# Nanobody mutations at the interface with a DUF4440 domain

The target is a DUF4440 domain-containing protein from Streptosporangiales.

Target sequence: MVRHHRVIERWLSGAADPGEFAVFADAHDPGFELCAPDGRVLGAQDVLAEVRAAHGRAPGLTIDVRDVRVVAEAAGLQVVTYEEWHDGTSGRRATAVLSRGRWLHLQETRLPGGP

Starting nanobody, numbered sequentially like the target: QVQLQESGGGLVQAGGSLRLTCALSERIFKNVVLGWFRQPPGKEREFVASLIWGLEITHYTDSVKGRFTISRDNAENTLYLQMNSLKTEDTAVYYCAAVRPDEDDPDRGYTYWGQGTQVTVSS

In silico complex, binder last:
């Protein structure tokens, strides 16, 4: 969880070399779907393409993961909830389904502006 | 072919607000990163803000955090920069920019640029 978000933070901020994209990509199940805060659903191919295009395009971005909780696990599935905060001020609450350690589904809800 | 056109620049007093608009000539649904850049007088073009369209991730350079907001209008295919609490150091030509994925060249800079709009902040 935390390690995965450090990988994407390094990528978007430009600290990662181009070869490090594979670490991000390989963490996802081929059936991965992201339900974005505005209600759009993005498949694995779309998420990976957009993240790849975003290499270094958020210089200085920080991603902080808070309140990680495993709310269920069974048969190689794990359901995790957490908060994801960008630059300390832009937050989203997330529910993730991991299948054998790979991201299978992510639902995000935007949090009100930070305190 | 994506073409970008900025508007909304002008002369404003310090403490004032402006909203810049960037109209994109093509519908962009996915896989695009958008940005605002500025070129102050006698200086090089510098990063202001970015929007990773599908992921809804926004980021700002430190000097504008809390004052500027990047946003989009999916229905109008339009990018915005709301600039509040303007300072004289915000005086610059502002550019919108876009990149579409080029899987053969991941290190390419922004591919599409607008012509720029002048923002002048007087004291």
């Amino acid at each position: 969880m935390v390690r995965h978000h450090r990988v994407i933070e390094r990528w978007l901020s430009g600290a990662a070399d181009p070869g490090e994209f594979a670490v991000f990509a390989d963490a996802h199940d081929p059936g991965f779907e992201l339900c974005a805060p505005d209600g759009r659903v993005l498949g694995a191919q779309d998420v990976l393409a957009e993240v790849r295009a975003a290499h270094g395009r958020a210089p200085g971005l920080t991603i902080d993961v808070r309140d990680v909780r495993v709310v269920a696990e069974a048969a190689g599935l794990q359901v995790v909830t957490y908060e994801e905060w960008h630059d300390g001020t832009s937050g989203r609450r997330a529910t993730a389904v991991l299948s054998r350690g790979r991201w299978l589904h992510l639902q995000e809800t935007r949090l009100p502006g930070g305190p | 072919q994506v073409q970008l056109q900025e508007s909304g620049g002008g002369l404003v007093q310090a403490g004032g607000s402006l909203r810049l608009t960037c109209a994109l000539s093509e519908r962009i649904f996915k896989n695009v990163v958008l940005g605002w850049f500025r070129q102050p007088p006698g200086k090089e073009r510098e990063f202001v803000a970015s929007l990773i369209w599908g992921l809804e991730i926004t980021h700002y350079t430190d000097s504008v955090k809390g004052r500027f907001t990047i946003s989009r209008d999916n229905a109008e295919n339009t990018l915005y920069l709301q600039m509040n609490s303007l300072k004289t150091e915000d005086t610059a030509v502002y550019y919108c920019a876009a990149v579409r994925p080029d899987e053969d060249d991941p290190d390419r800079g922004y591919t599409y640029w607008g012509q720029g709009t002048q923002v002048t902040v007087s004291s």

All structures and binding effects described here are predicted by computation, and none has been measured.

## CDR2 and its neighbours

The first mutant, I52L with P101A, is predicted to improve binding. Leucine 52 in CDR2 stays against target E50 and A54 but leaves target L12, while position 101 in CDR3 shifts from target A53 to A49. Binder L55 also reaches target V47. The hydrophobic side chains may fit this helical face better, and both mutations enter the parent sequence.

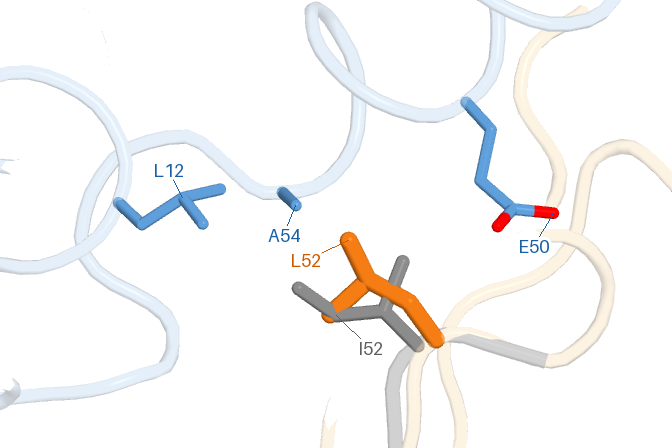
I52L with target L12, E50 and A54; in close-ups, the old side chain is gray, the new one orange and the target blue. These views use one predicted model apiece and draw its polar contacts as dashes; the description keeps to bonds found in a majority of the models.

Combining G54F, L55Y and A101V is predicted to impair binding severely. The phenylalanine meets target R40 and L42, but the backbone hydrogen bond to R40 disappears. The tyrosine trades target V47 for L34 and loses its backbone bond to target E50, while the valine stays on target A49. Binder N31 also releases target D46 and E50, so the two rings may displace the loops.

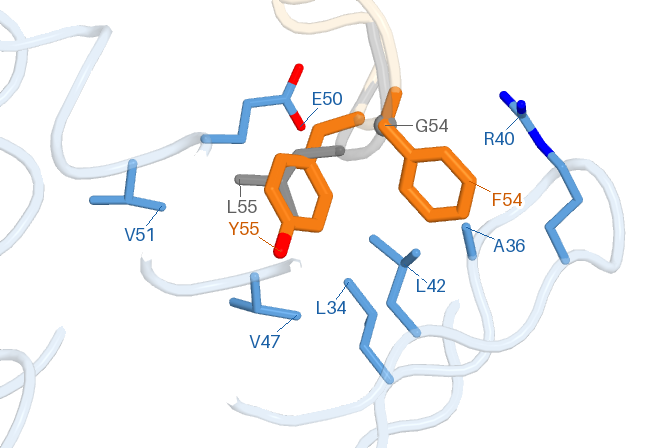
L55Y and G54F with target L34, R40, L42, V47 and E50.

V33I, E56D and P106A together give weaker predicted binding. Isoleucine 33 keeps the valine's partners, and alanine 106 gains contact with target A53 and R57. The shorter aspartate retains the salt bridge to target R110 but loses the one to R40, while remaining near the like charge of target D38. Binder L52 and L55 also lose packing, which may contribute.

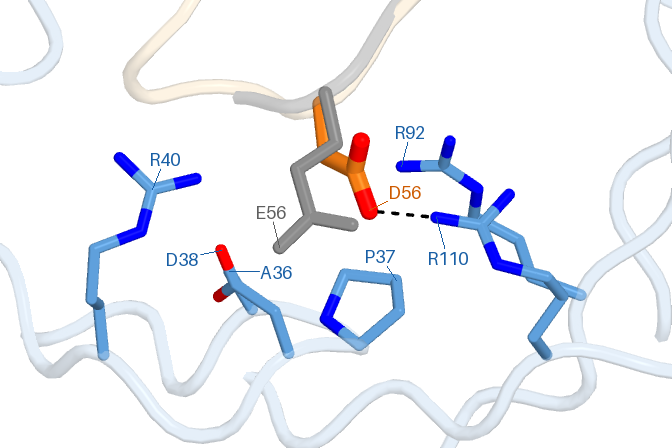
E56D with target P37, D38, R40, R92 and R110.

With V33T and G54N, predicted binding is much poorer. The polar threonine keeps target R57 but gives up A53 and A54, small nonpolar residues that probably suit valine better. The asparagine hydrogen-bonds to target R40 and touches L42, but binder N31 again loses target D46 and E50.

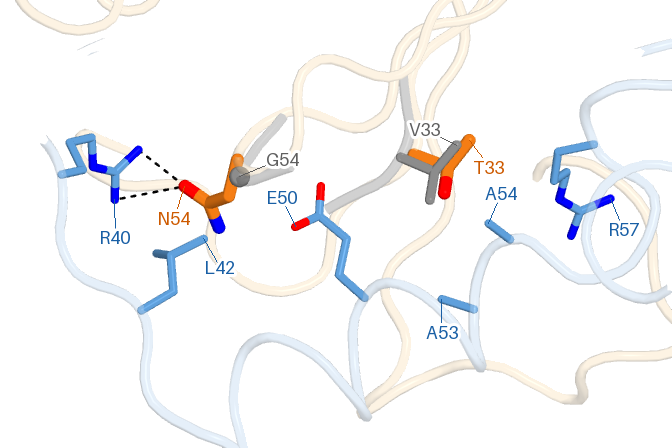
G54N and V33T with target R40, L42, E50, A53, A54 and R57.

## Around target R57 and the adjoining loop

The V32A and Y110W mutant is predicted to improve binding. Position 32 only grazes target E50 with either side chain. Tryptophan 110 rests on target R57 as the tyrosine did, and its broader ring may cover the arginine better, although the contacts show no clear gain. Both mutations join the parent sequence.

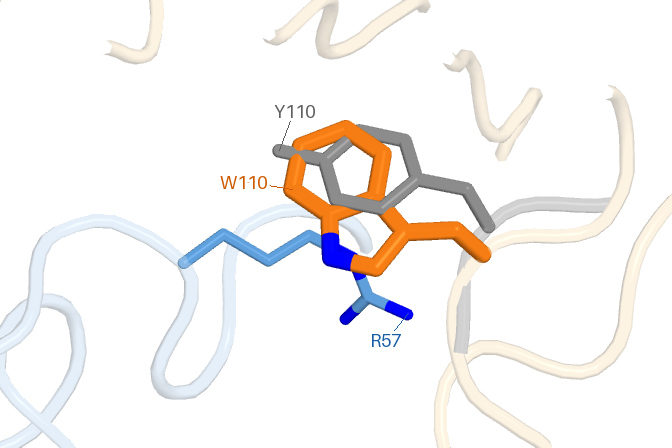
Y110W with target R57.

Introducing F29A, L55V and H59L is predicted to impair binding. Position 29 has no stable contact in either form, and valine 55 keeps the leucine's partners. Leucine 59 cannot reproduce the histidine's hydrogen bonds to target D87 and the backbone of target P59, a plausible cost. The salt bridge from binder R72 to target D38 also disappears.

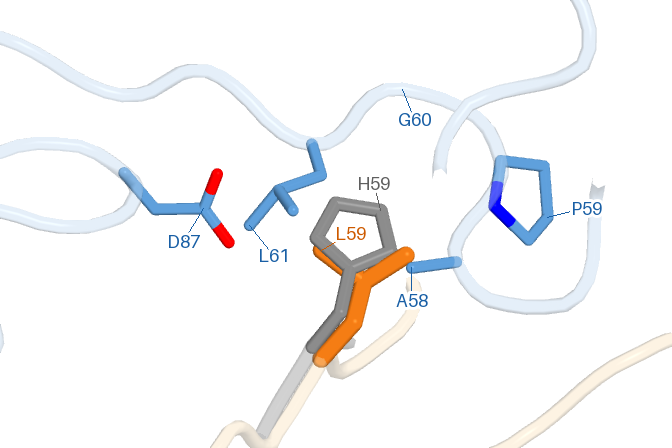
H59L with target A58, P59, G60, L61 and D87.

## CDR2 between the charged patch and the helix

E56V with P106L leaves predicted binding about the same. The valine forfeits the salt bridge to target R110 but removes a negative charge beside target D38, and these effects may cancel. Its backbone still bonds to target R92. Leucine 106 adds contact with target R52. The parent sequence is retained.

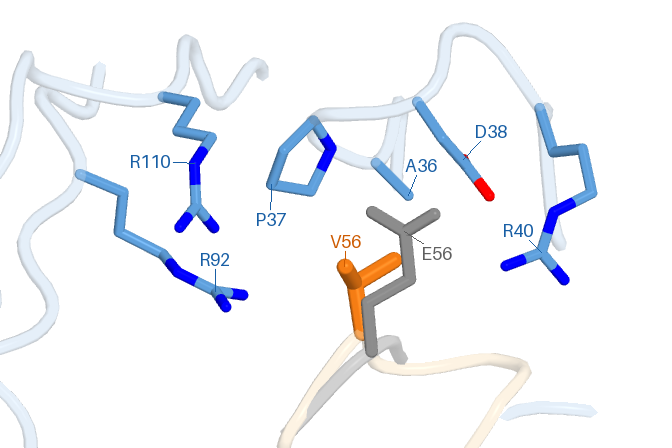
E56V with target P37, D38, R92 and R110.

A mutant carrying A32R, G54I and E56H is predicted to impair binding. Arginine 32 pairs with target D46, isoleucine 54 adds packing against target L42, V47 and E50, and histidine 56 exchanges the salt bridge to target R110 for a hydrogen bond to D38. Binder L55, I57 and R72 all lose contacts, so the gains may come at the expense of the surrounding fit.

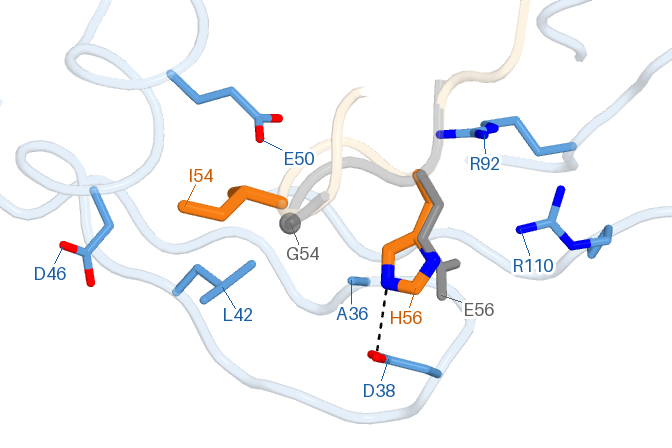
E56H and G54I with target D38, L42, D46, E50 and R110.

Predicted binding falls sharply with S50D and T58W. The serine donates a hydrogen bond to the backbone of target R57, which a charged aspartate cannot do. The tryptophan reaches target R110 and P115, where the threonine had little contact, but neighbouring binder I57 leaves target L12. Either the lost bond or the added bulk could be responsible.

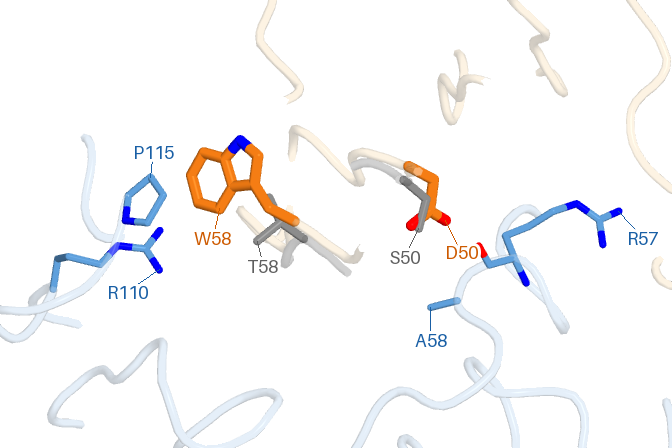
T58W and S50D with target R57, A58, R110 and P115.

Together, K30A, L55Y and H59S are predicted to impair binding. Lysine 30 has little contact to lose, and tyrosine 55 keeps the leucine's interactions while adding target V51. Serine 59 bonds to the backbone of target A58 and P59 but no longer reaches G60, L61 or D87. As with H59L, this suggests that the histidine's combination of ring and polar groups matters.

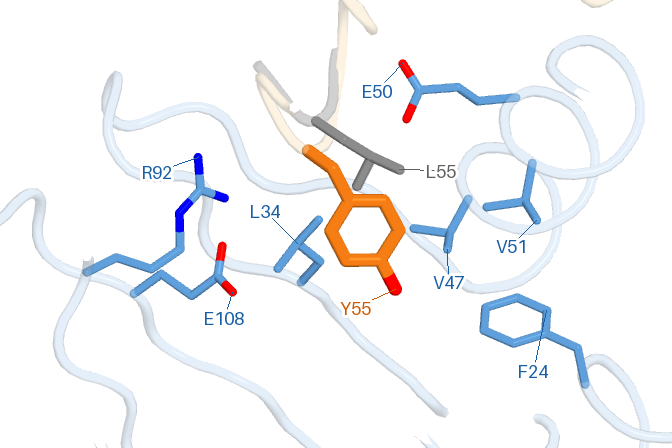
L55Y with target L34, V47, E50, V51 and R92.

For L52G, E56I and W110Y, the prediction is a large loss of binding. Glycine removes the side chain that lies against target E50 and A54, probably leaving a gap. Isoleucine 56 loses target P37 and R110, and position 110 returns to the smaller ring on target R57. Binder F47 also separates from target P59.

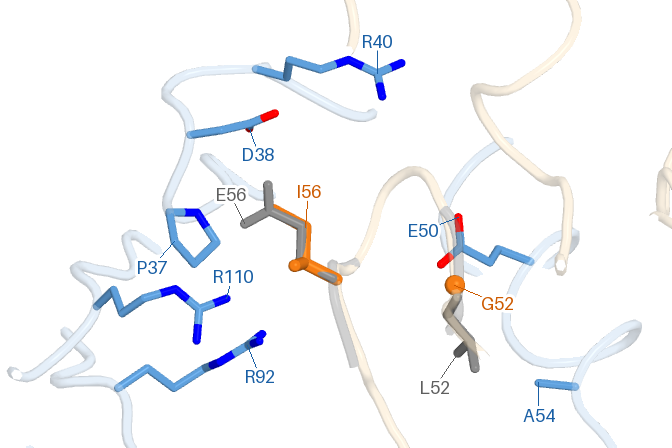
E56I and L52G with target P37, D38, E50, A54 and R110.

The combination of S50T, L52S and D107Y is predicted to impair binding. Threonine 50 touches target A58 but lacks the serine's bond to the target R57 backbone. Serine 52 hydrogen-bonds to target E50 yet no longer covers A54, and tyrosine 107 meets target P18. The new contacts apparently do not make up for those lost in CDR2.

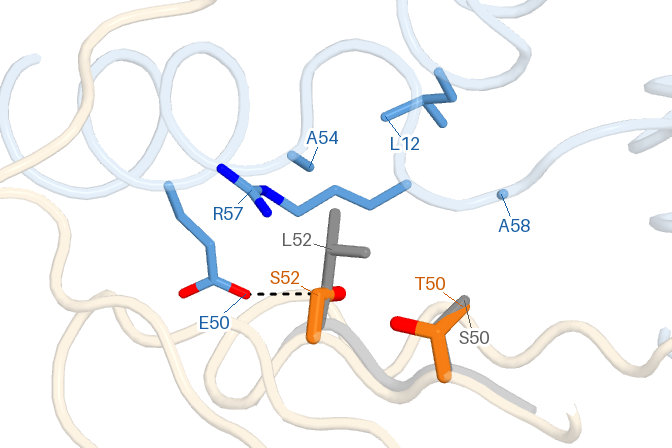
L52S and S50T with target E50, A54, R57 and A58.

L52P, L55M and E56H are predicted to impair binding greatly. The proline moves from target E50 and A54 to R57 and A58. The methionine loses target L34 and V47 along with the backbone bonds to target E50 and R92, and the histidine bonds to target D38 instead of R110. Binder W53 now lies on target V47 and V51, suggesting that the proline's restricted backbone rearranges CDR2.

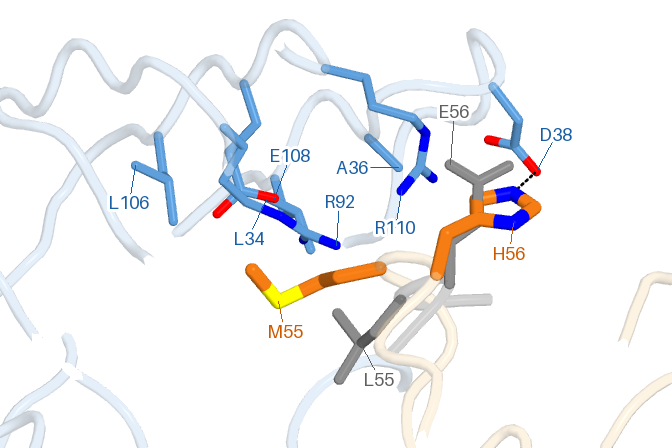
E56H and L55M with target L34, D38, R92 and R110.

## The CDR3 edge and the CDR2 tip

D105N with P106T makes little difference to predicted binding, and the parent sequence stays. Position 105 has no stable contact in either form. Threonine 106 gives up the proline's contacts with target A53 and R57, which suggests that they contribute little.

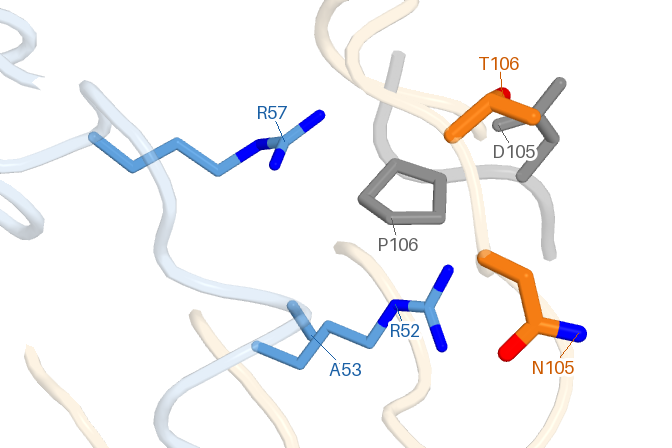
P106T and D105N with target R52, A53 and R57.

G54R, D105N and D107G leave predicted binding essentially unchanged and are not carried forward. The arginine lies along target L42 and E50 and forms a salt bridge with D46, but it also approaches the positive target R40. That repulsion, and the loss of binder E56's bridge to target R110, may offset the gains. Both CDR3 replacements merely brush target R57.

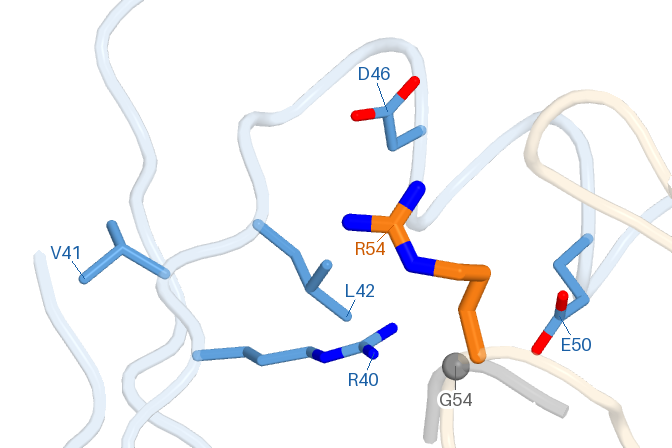
G54R with target R40, L42, D46 and E50.

The mutant with L34M, G54L and D105N is predicted to improve binding. Leucine 54 adds packing against target L42, D46 and E50 without adding charge, and keeps the backbone bond to E50. Binder N31 and W53 gain hydrogen bonds to the same helix. Position 34 has no steady target contact and asparagine 105 very little, so G54L is the likeliest contributor, although it is not tested alone. All three mutations are kept.

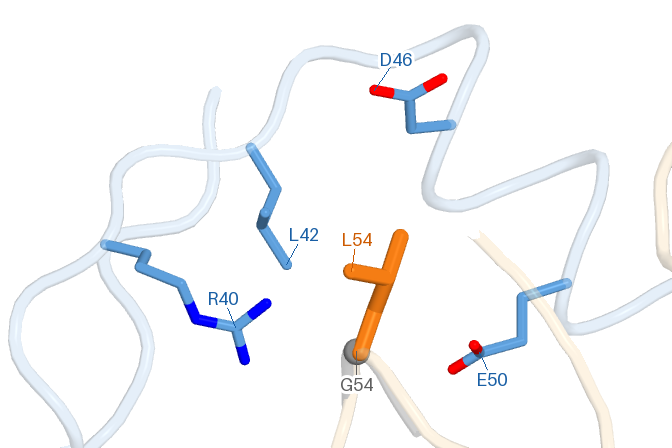
G54L with target R40, L42, D46 and E50.

## The interface as a whole

This last mutant is the best design, carrying V32A, L34M, I52L, G54L, P101A, D105N and Y110W. Its interface is modelled with confidence, and its predicted binding is far better than that of the starting nanobody.

Final sequence: QVQLQESGGGLVQAGGSLRLTCALSERIFKNAVMGWFRQPPGKEREFVASLLWLLEITHYTDSVKGRFTISRDNAENTLYLQMNSLKTEDTAVYYCAAVRADEDNPDRGWTYWGQGTQVTVSS

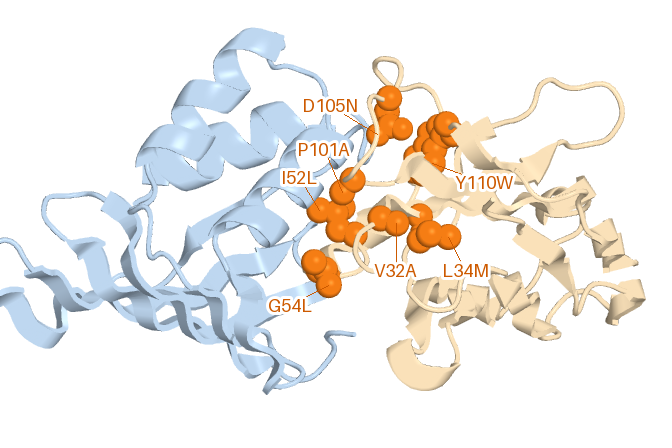
The final complex, with the target pale blue, the binder pale orange and side chains that differ from the start as orange spheres.

The predictions favor a CDR2 whose backbone bonds to target E50 and R92, with leucines at binder positions 52, 54 and 55 covering target L42 and the helix from D46 to A54. Shape appears to matter at position 54, since mutants with phenylalanine, isoleucine or asparagine there fare worse. Around target R57, the favored binder residues are nonpolar V33, a broad aromatic ring at 110 and a small hydrogen-bond donor, S50. Binder H59 supplies both packing on the target's A58–L61 loop and a bond to target D87. Binder E56 and R72 pair with target R110 and D38, respectively, although the charge at 56 seems dispensable, and binder positions 105–107 appear tolerant.

Because mutations are tested in groups, these assignments remain inferences. The predictions argue against glycine, serine or proline at binder position 52, threonine at 33, replacement of S50 or H59, and bulk that gains new contacts while dislodging established ones.